The target is the addiction module antidote protein of the HigA family from Pseudomonadota, or possibly one domain of it: MRATTDQWNPHWAVHPGEHLAACIGSHGLSRERFARVADIPVETIDAIIGGQHPITLDIAVRIERSLGIMPDLWFILQSKWHRQQKAS

The starting binder is a nanobody (VHH) of 119 residues: QLQLQESGPGLVKPSETLSLTCTVSGGSINGVYLYWGWIRQPPGKGLEWIGHILFGGLTKYEPSLENRVTISVDTSKNQFSLKLSSVTAADTAVYYCARKDLFTDEVHRGQGTLVTVSS

Co-folded model of the target and the binder:
């Protein structure tokens, strides 16, 4: 059964970097340790979390190898976040 | 087919905690691309979003409720829950659980359960 989206759907799309930070934390890792495990510079991780740097395909693959998360998630989140920024 | 069913006490005393569970059948709660949320409709008013939870445990709550609300997931039971503390008569409403699919933007919600806050 499909429900309507119009009156329930506030503009609370998850920021991709915020989701990444939550995933890193749920695996018991600091940003610094995650950076080493994923082979991503820590300053790049910080920039992603702060919204200053996109999650590229190369980065998404490194996240998959380290945390097991499929790359498609990040691209969907980035697309929805950008759409929400325009609508707000 | 996907079904969401709310359960919990229909009557809660002021100052106590409202606690509801949403049981999900016909689909898995473990999708990394799904929001699981709670909305409510006070008598004679429109729908109000309470909050949602996403994969990894990330939660977002309505700012006016943020200090009183907790949403959590029990993957072993394919359930997620709402706790709203320190309730008053203003929290009387029909409460709905809902799933939002990030790919399709579709929202599926339960039939709703009335919770009355009363002495």
């Amino acid at each position: 059964m499909r429900a309507t989206t119009d009156q329930w759907n506030p503009h609370w799309a998850v920021h991709p970097g915020e989701h990444l930070a939550a995933c890193i934390g749920s695996h018991g890792l600091s940003r610094e340790r995650f950076a080493r495990v994923a082979d991503i510079p820590v300053e790049t991780i910080d920039a992603i979390i702060g919204g200053q740097h996109p999650i590229t395909l190369d980065i998404a693959v490194r996240i998959e190898r380290s945390l097991g998360i499929m790359p498609d998630l990040w691209f969907i989140l980035q697309s929805k976040w950008h759409r929400q920024q325009k609508a707000s | 087919q996907l079904q969401l069913q709310e359960s919990g006490p229909g009557l809660v005393k002021p100052s106590e905690t409202l606690s509801l569970t949403c049981t999900v059948s016909g689909g898995s709660i473990n999708g990394v691309y799904l929001y699981w949320g709670w909305i409510r409709q006070p008598p004679g008013k429109g729908l109000e979003w309470i909050g949602h939870i996403l994969f990894g445990g990330l939660t977002k709550y309505e700012p006016s409720l943020e200090n009183r609300v907790t949403i959590s997931v029990d993957t072993s039971k394919n359930q997620f829950s709402l706790k709203l503390s320190s309730v008053t008569a203003a929290d009387t409403a029909v409460y709905y659980c809902a799933r939002k699919d990030l790919f399709t933007d579709e929202v599926h919600r339960g039939q709703g359960t009335l919770v009355t806050v009363s002495s």

The site combines a target loop that carries W8, N9, P10, W12 and V14 with helical surfaces around E18 to S26 and D72 to K80. At the start, the binder's framework meets target W8 and P10, CDR1 touches V14, and CDR2 covers W12, V14, E18, H19 and C23. CDR3 reaches from target T5, W8 and N9 across to I76, L77 and K80. Numbering runs sequentially along each chain, with no antibody scheme.

All structures and binding outcomes here come from computation, and none has been measured. Each candidate is compared with the parent sequence, meaning the best design up to that point.

Does V107H, in CDR3, reduce the binder's affinity for the target?

Result: No, predicted affinity stays about as it is. The valine rests against target T5 and W8, whereas histidine finds no lasting partner. That hydrophobic contact therefore seems dispensable here. An edit that only ties is not carried forward, so the parent sequence stands.

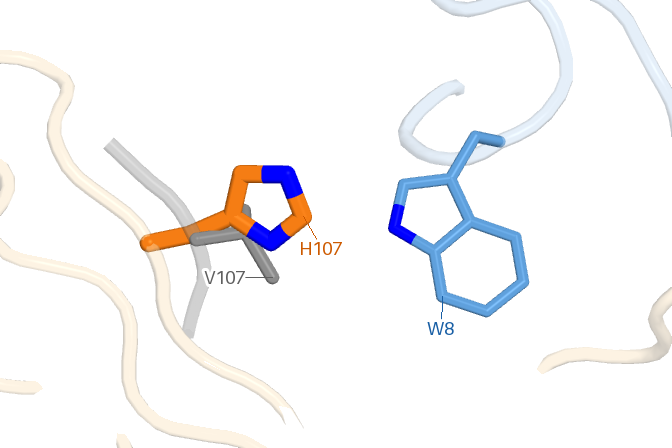
V107H beside target W8, with the old binder laid onto the new pose, the old side chain gray, the new one orange and the target blue. Here and below, any dashes link polar atoms that lie close in one sampled model; the text goes by what most predictions agree on, which may be fewer bonds.

Should we expect Y35F, in CDR1, to boost binding?

Result: No, expect little change. Removing the hydroxyl costs a hydrogen bond to the backbone of target V14, but the ring still lies against V14 and now meets W12. The added packing may offset the lost bond. The binder keeps Y35.

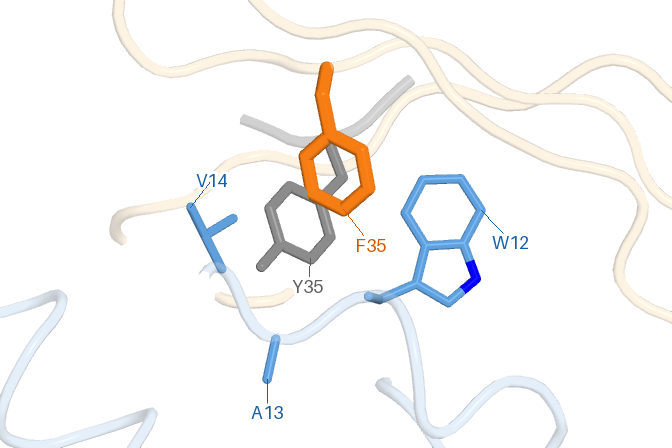
Y35F with target W12, A13 and V14.

Would V107T count as an affinity-maturing edit?

Result: No, computed affinity stays flat. Threonine has valine's branched shape but is more polar, and it only grazes target W8, letting go of T5. Elsewhere, binder H52 gains a hydrogen bond to target N9, with no net benefit.

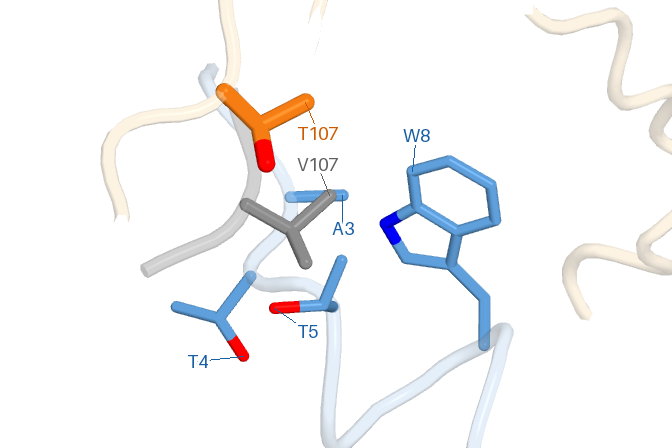
V107T with target A3, T4, T5 and W8.

With V107P, does the binder become less sticky toward the target?

Result: No, it is predicted to be about equally sticky. Proline keeps the contact with target W8 and gives up T5. Its ring restricts the backbone, a constraint this part of CDR3 appears to tolerate.

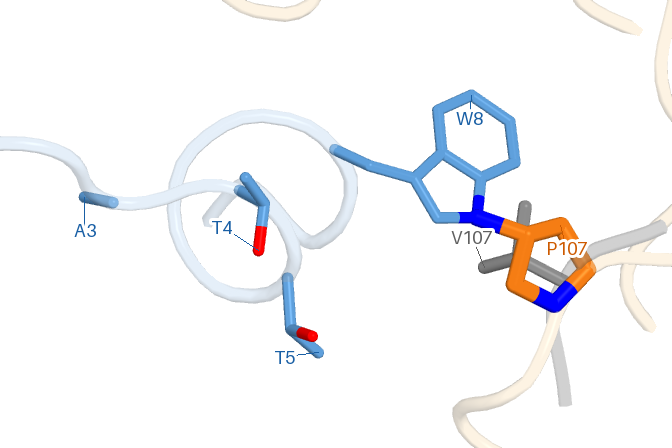
V107P beside target A3, T4, T5 and W8.

True or false: with E106M/V107E, the binder no longer binds as well as the parent sequence.

Result: False; this candidate is modelled to bind about as well. Binder position 106 has no stable partner as either glutamate or methionine. The new glutamate at 107 still leans on target W8, though not T5, suggesting that even a charged side chain is acceptable there. Neither edit is kept.

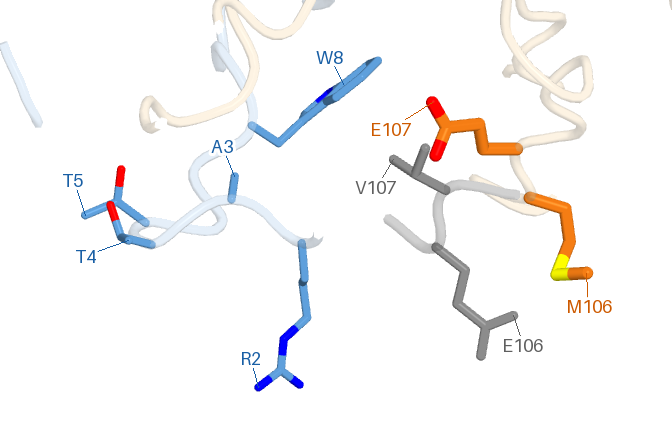
E106M/V107E with target R2, A3, T4, T5 and W8.

Does L102Q, in CDR3, reduce the binder's affinity?

Result: No, it leaves predicted affinity much as it was. Leucine lies against target L77 and K80 and shares a backbone hydrogen bond with K80. Glutamine loses the packing but preserves the bond, which may be the more important part of the contact.

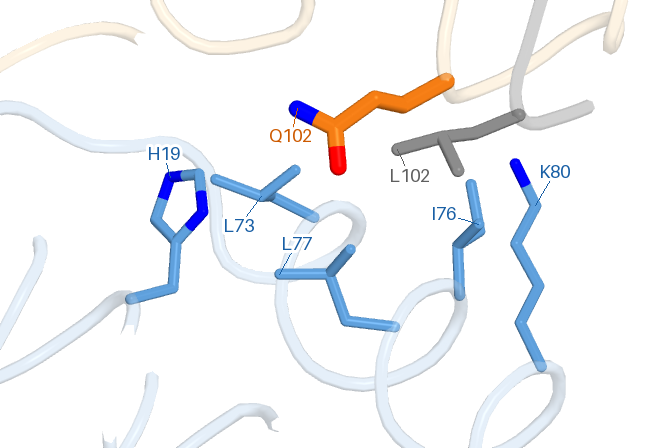
L102Q among target H19, L73, I76, L77 and K80.

Should we expect a boost from L102N?

Result: No, expect binding to stay about level. The shorter amide also loses leucine's packing, while keeping the backbone bond to target K80 and adding another hydrogen bond to it. Binder K100 now sits near that same lysine, so repulsion may cancel any gain. The starting design remains the parent sequence.

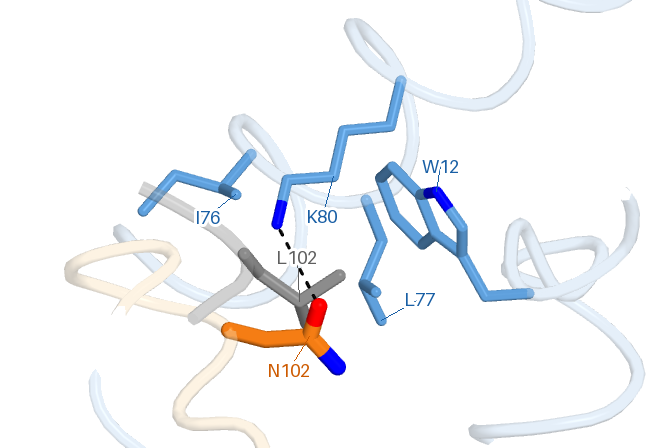
L102N with target W12, I76, L77 and K80.

Would H52V, in CDR2, be considered affinity-maturing?

Result: Yes, it is predicted to mature affinity. Histidine touches target W12, while valine nestles against both W8 and W12. A compact, nonpolar side chain plausibly suits these tryptophans better than a polar ring does. Nearby, target V14 trades its packing with binder Y35 for binder K60. H52V joins the parent sequence.

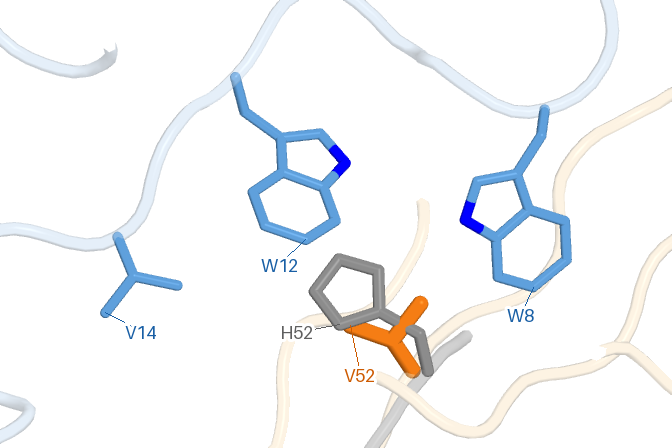
H52V with target W8, W12 and V14.

With H108D, in CDR3, does the binder become less sticky?

Result: No, it is computed to be about as sticky. Histidine and aspartate both merely brush target R2, so the negative charge yields no salt bridge. Binder Y96 and R109 come against target W8 without changing the outcome, and the edit is left behind.

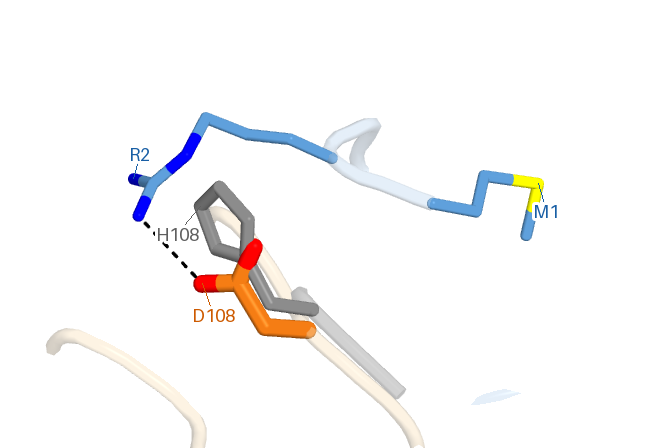
H108D near target M1 and R2.

True or false: with L54Y, in CDR2, the binder no longer binds as well as the parent sequence.

Result: False; it is now predicted to bind better. Tyrosine covers the same target residues as leucine, V14 and H19, perhaps fitting them better with its broad ring. Elsewhere, binder W49 gains a hydrogen bond to the backbone of target N9, binder F55 reaches target L77, and binder L102 forms its backbone bond to target K80. L54Y is carried forward.

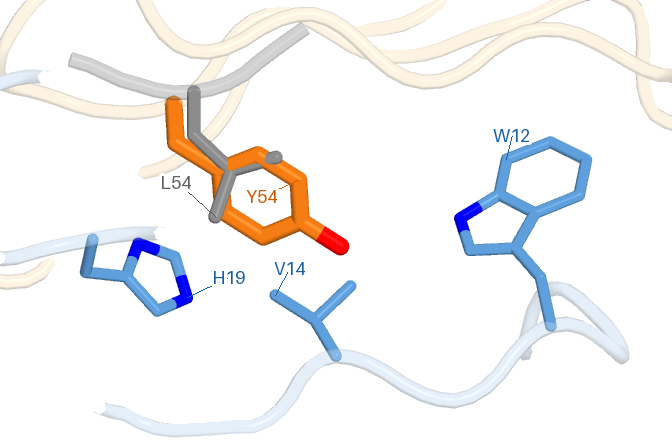
L54Y with target W12, V14 and H19.

Does Y54I reduce the binder's affinity for the target?

Result: Yes, it reduces predicted affinity. Isoleucine still touches target V14 and H19, but binder Y33 loses target M70 and L73, and binder F55 loses target H19. With both leucine and isoleucine ranking below tyrosine, a fair inference is that the ring helps seat the surrounding loops. Tyrosine stays.

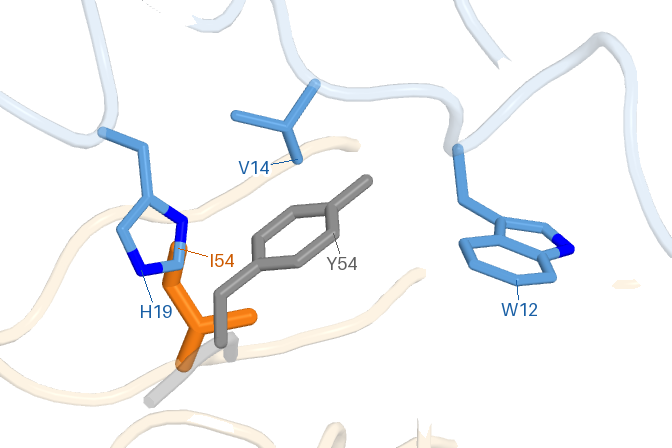
Y54I beside target W12, V14 and H19.

Should we expect L58Y, also in CDR2, to boost binding?

Result: No, expect a decline. Leucine sits against target E18 and H19, whereas tyrosine meets A22 and the binder shifts its pose. CDR1 gains hydrogen bonds, but binder W49 loses its bond to target N9 and binder F55 leaves target H19 and L73. The ring may be too bulky for leucine's place, and the edit is dropped.

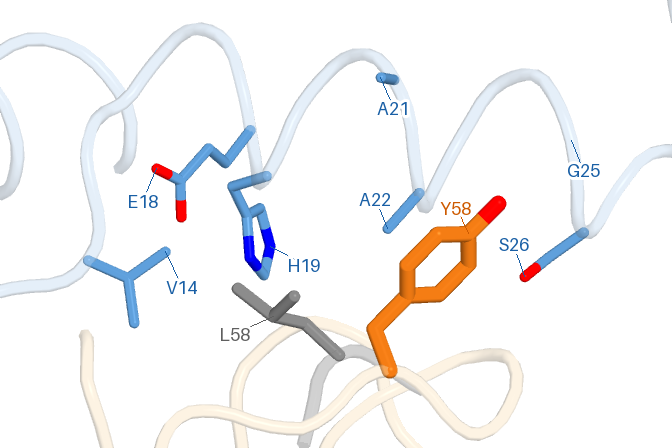
L58Y with target V14, E18, H19, A22 and S26.

Would E106S, in CDR3, count as affinity-maturing?

Result: No, modelled affinity stays flat. In this parent sequence the glutamate touches target R2 and forms a salt bridge with it, while serine makes no persistent contact. A bridge to the presumably mobile end of the target chain may be worth little. The binder retains E106.

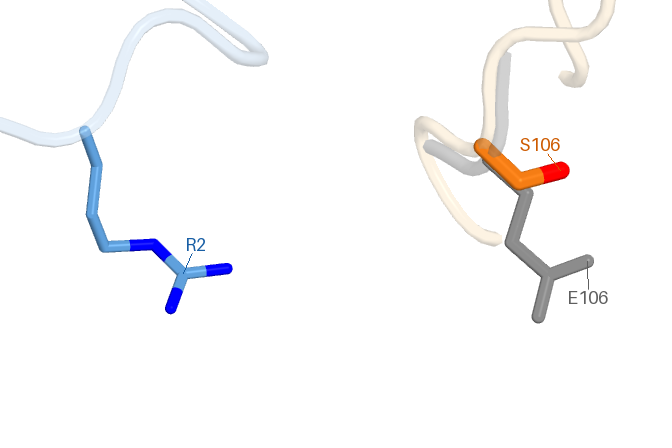
E106S near target R2.

With F103L, in CDR3, does the binder become less sticky toward the target?

Result: No, it is predicted to become stickier. Phenylalanine rests on target I76, while leucine settles among M70, L73 and I76, apparently following this hydrophobic patch more closely. Binder Y33 also gains a hydrogen bond to the backbone of target M70, although binder F55 and L102 lose some packing. F103L enters the parent sequence.

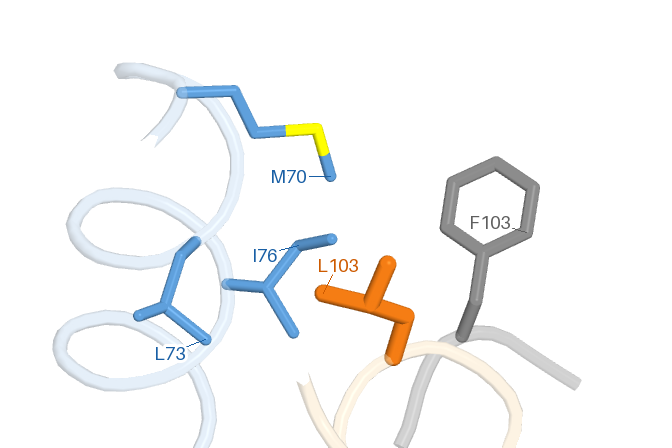
F103L with target M70, L73 and I76.

True or false: with G31N/K100G, in CDR1 and CDR3, the binder no longer binds as well as the parent sequence.

Result: False; its computed binding improves. Binder position 31 has no lasting target contact before or after. Glycine at 100 gives up lysine's hydrogen bonds to target N9 and the W8 backbone, yet binder D105 gains a backbone hydrogen bond to N9 and binder L102 meets target L77. Removing the lysine may let CDR3 settle differently, but neither edit is tested alone, so neither can take the credit. Both are kept.

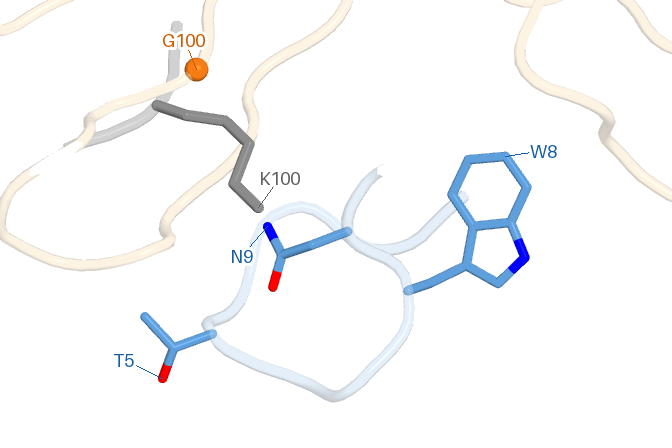
K100G with target T5, W8 and N9.

Does V32S/L103W, in CDR1 and CDR3, reduce the binder's affinity?

Result: No, predicted affinity is about unchanged. Serine gives up valine's contact with target C23 and its backbone hydrogen bond to H19, only skimming I69 and L73. Tryptophan meets target D72 and I76 in place of L73, and binder Y33 and F55 gain packing. Gains and losses may balance, and neither edit is adopted.

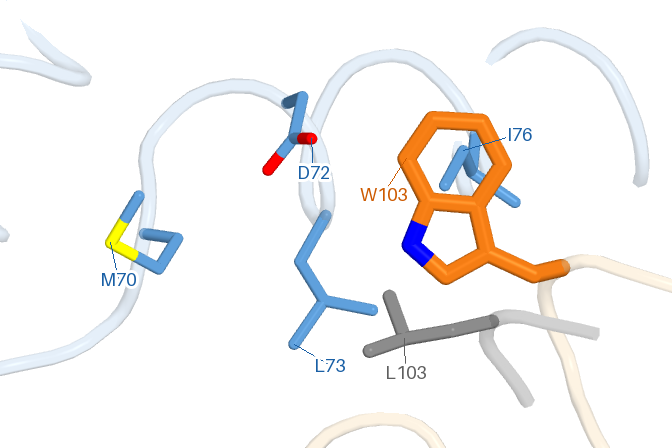
L103W with target M70, D72, L73 and I76.

Should we expect K60R, in CDR2, to boost binding?

Result: No, expect no real change. Arginine keeps lysine's contact with target W12 and adds a salt bridge to E18. Pairing charges means stripping water from them, which may consume the benefit. The parent sequence keeps its lysine.

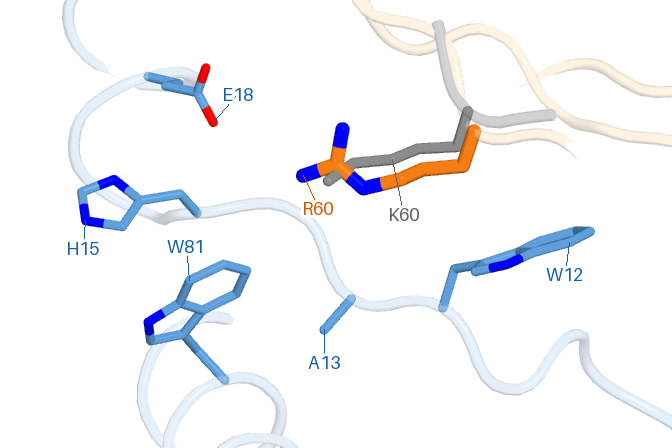
K60R with target W12, A13, H15, E18 and W81.

Would Y33V/D105L, in CDR1 and CDR3, be considered affinity-maturing?

Result: No, it erodes predicted affinity. Tyrosine lies across target I69, M70 and L73 and hydrogen-bonds to the M70 backbone, whereas the short valine hardly reaches M70 and L73. Leucine at 105 keeps the backbone bond to target N9 but cannot replace aspartate's salt bridge with K80, and binder L102 loses its bond to K80 too. Either edit could be responsible, and both are dropped.

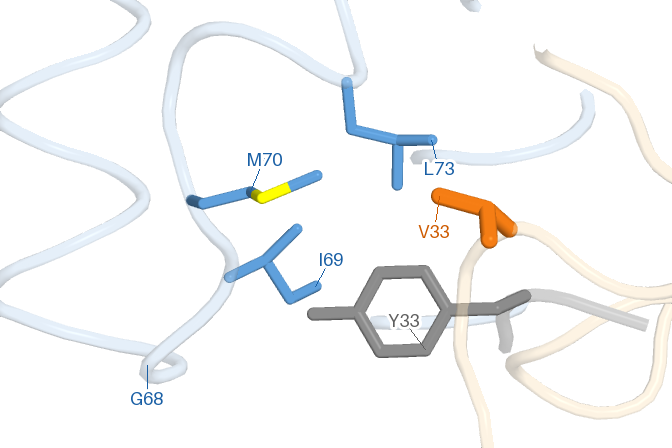
Y33V with target G68, I69, M70 and L73.

With V107F, does the binder become less sticky toward the target?

Result: Yes, it is predicted to be less sticky. Valine here only brushes target A3, W8 and N9. Phenylalanine presses against W8, but binder D105 loses its backbone hydrogen bond to target N9. The large ring may displace CDR3, although the smaller replacements that tie at this position belong to an earlier parent sequence. Valine stays.

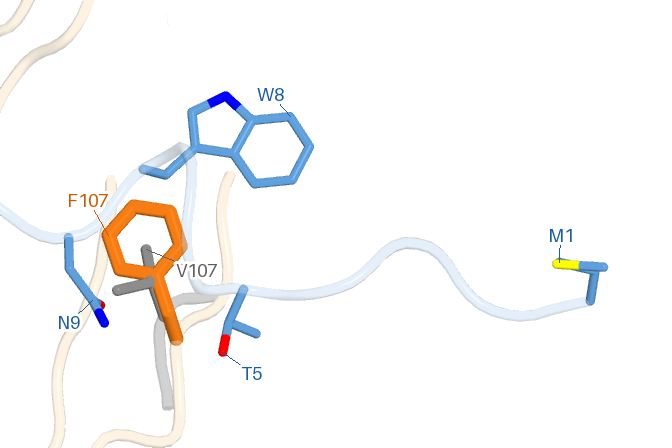
V107F with target M1, T5, W8 and N9.

The best candidate overall carries G31N/H52V/L54Y/K100G/F103L. It is predicted to bind far better than the start, and its interface is modelled with confidence.

Its sequence is: QLQLQESGPGLVKPSETLSLTCTVSGGSINNVYLYWGWIRQPPGKGLEWIGVIYFGGLTKYEPSLENRVTISVDTSKNQFSLKLSSVTAADTAVYYCARGDLLTDEVHRGQGTLVTVSS

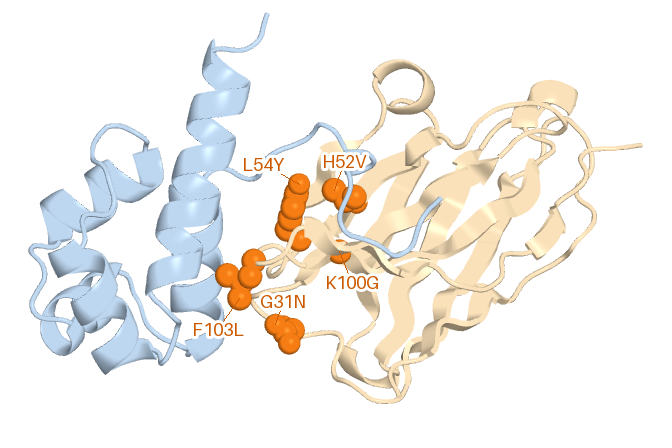
The whole final complex, with the target pale blue, the binder pale orange and the side chains that differ from the start as orange spheres.

The predictions favor a largely hydrophobic and aromatic binder surface. Over the target loop from W8 to V14, that surface comes from framework L47 and W49 together with binder Y35, V52, Y54 and K60. Position 52 does better with compact valine than with histidine, and position 54 with tyrosine than with leucine or isoleucine. Binder V32, F55 and L58 cover the target helix from E18 to S26.

At the target's patch of I69, M70, L73 and L77, the favored design uses binder Y33, L102 and L103, with leucine preferred to phenylalanine at 103. Polar anchors accompany this packing: binder Y33 bonds to the target M70 backbone, binder L102 to target K80, and binder D105 to target N9 and K80. Glycine at binder position 100 is favored in combination with asparagine at 31.

The predictions argue against tyrosine at binder position 58, phenylalanine at 107, and replacing Y33 and D105 together with aliphatic residues. They show little to gain from amides at 102, from altering charges at 106 to 108, or from a salt bridge through arginine at 60. On this target, they favor side chains that fit the nonpolar patches while leaving the neighboring backbone hydrogen bonds in place.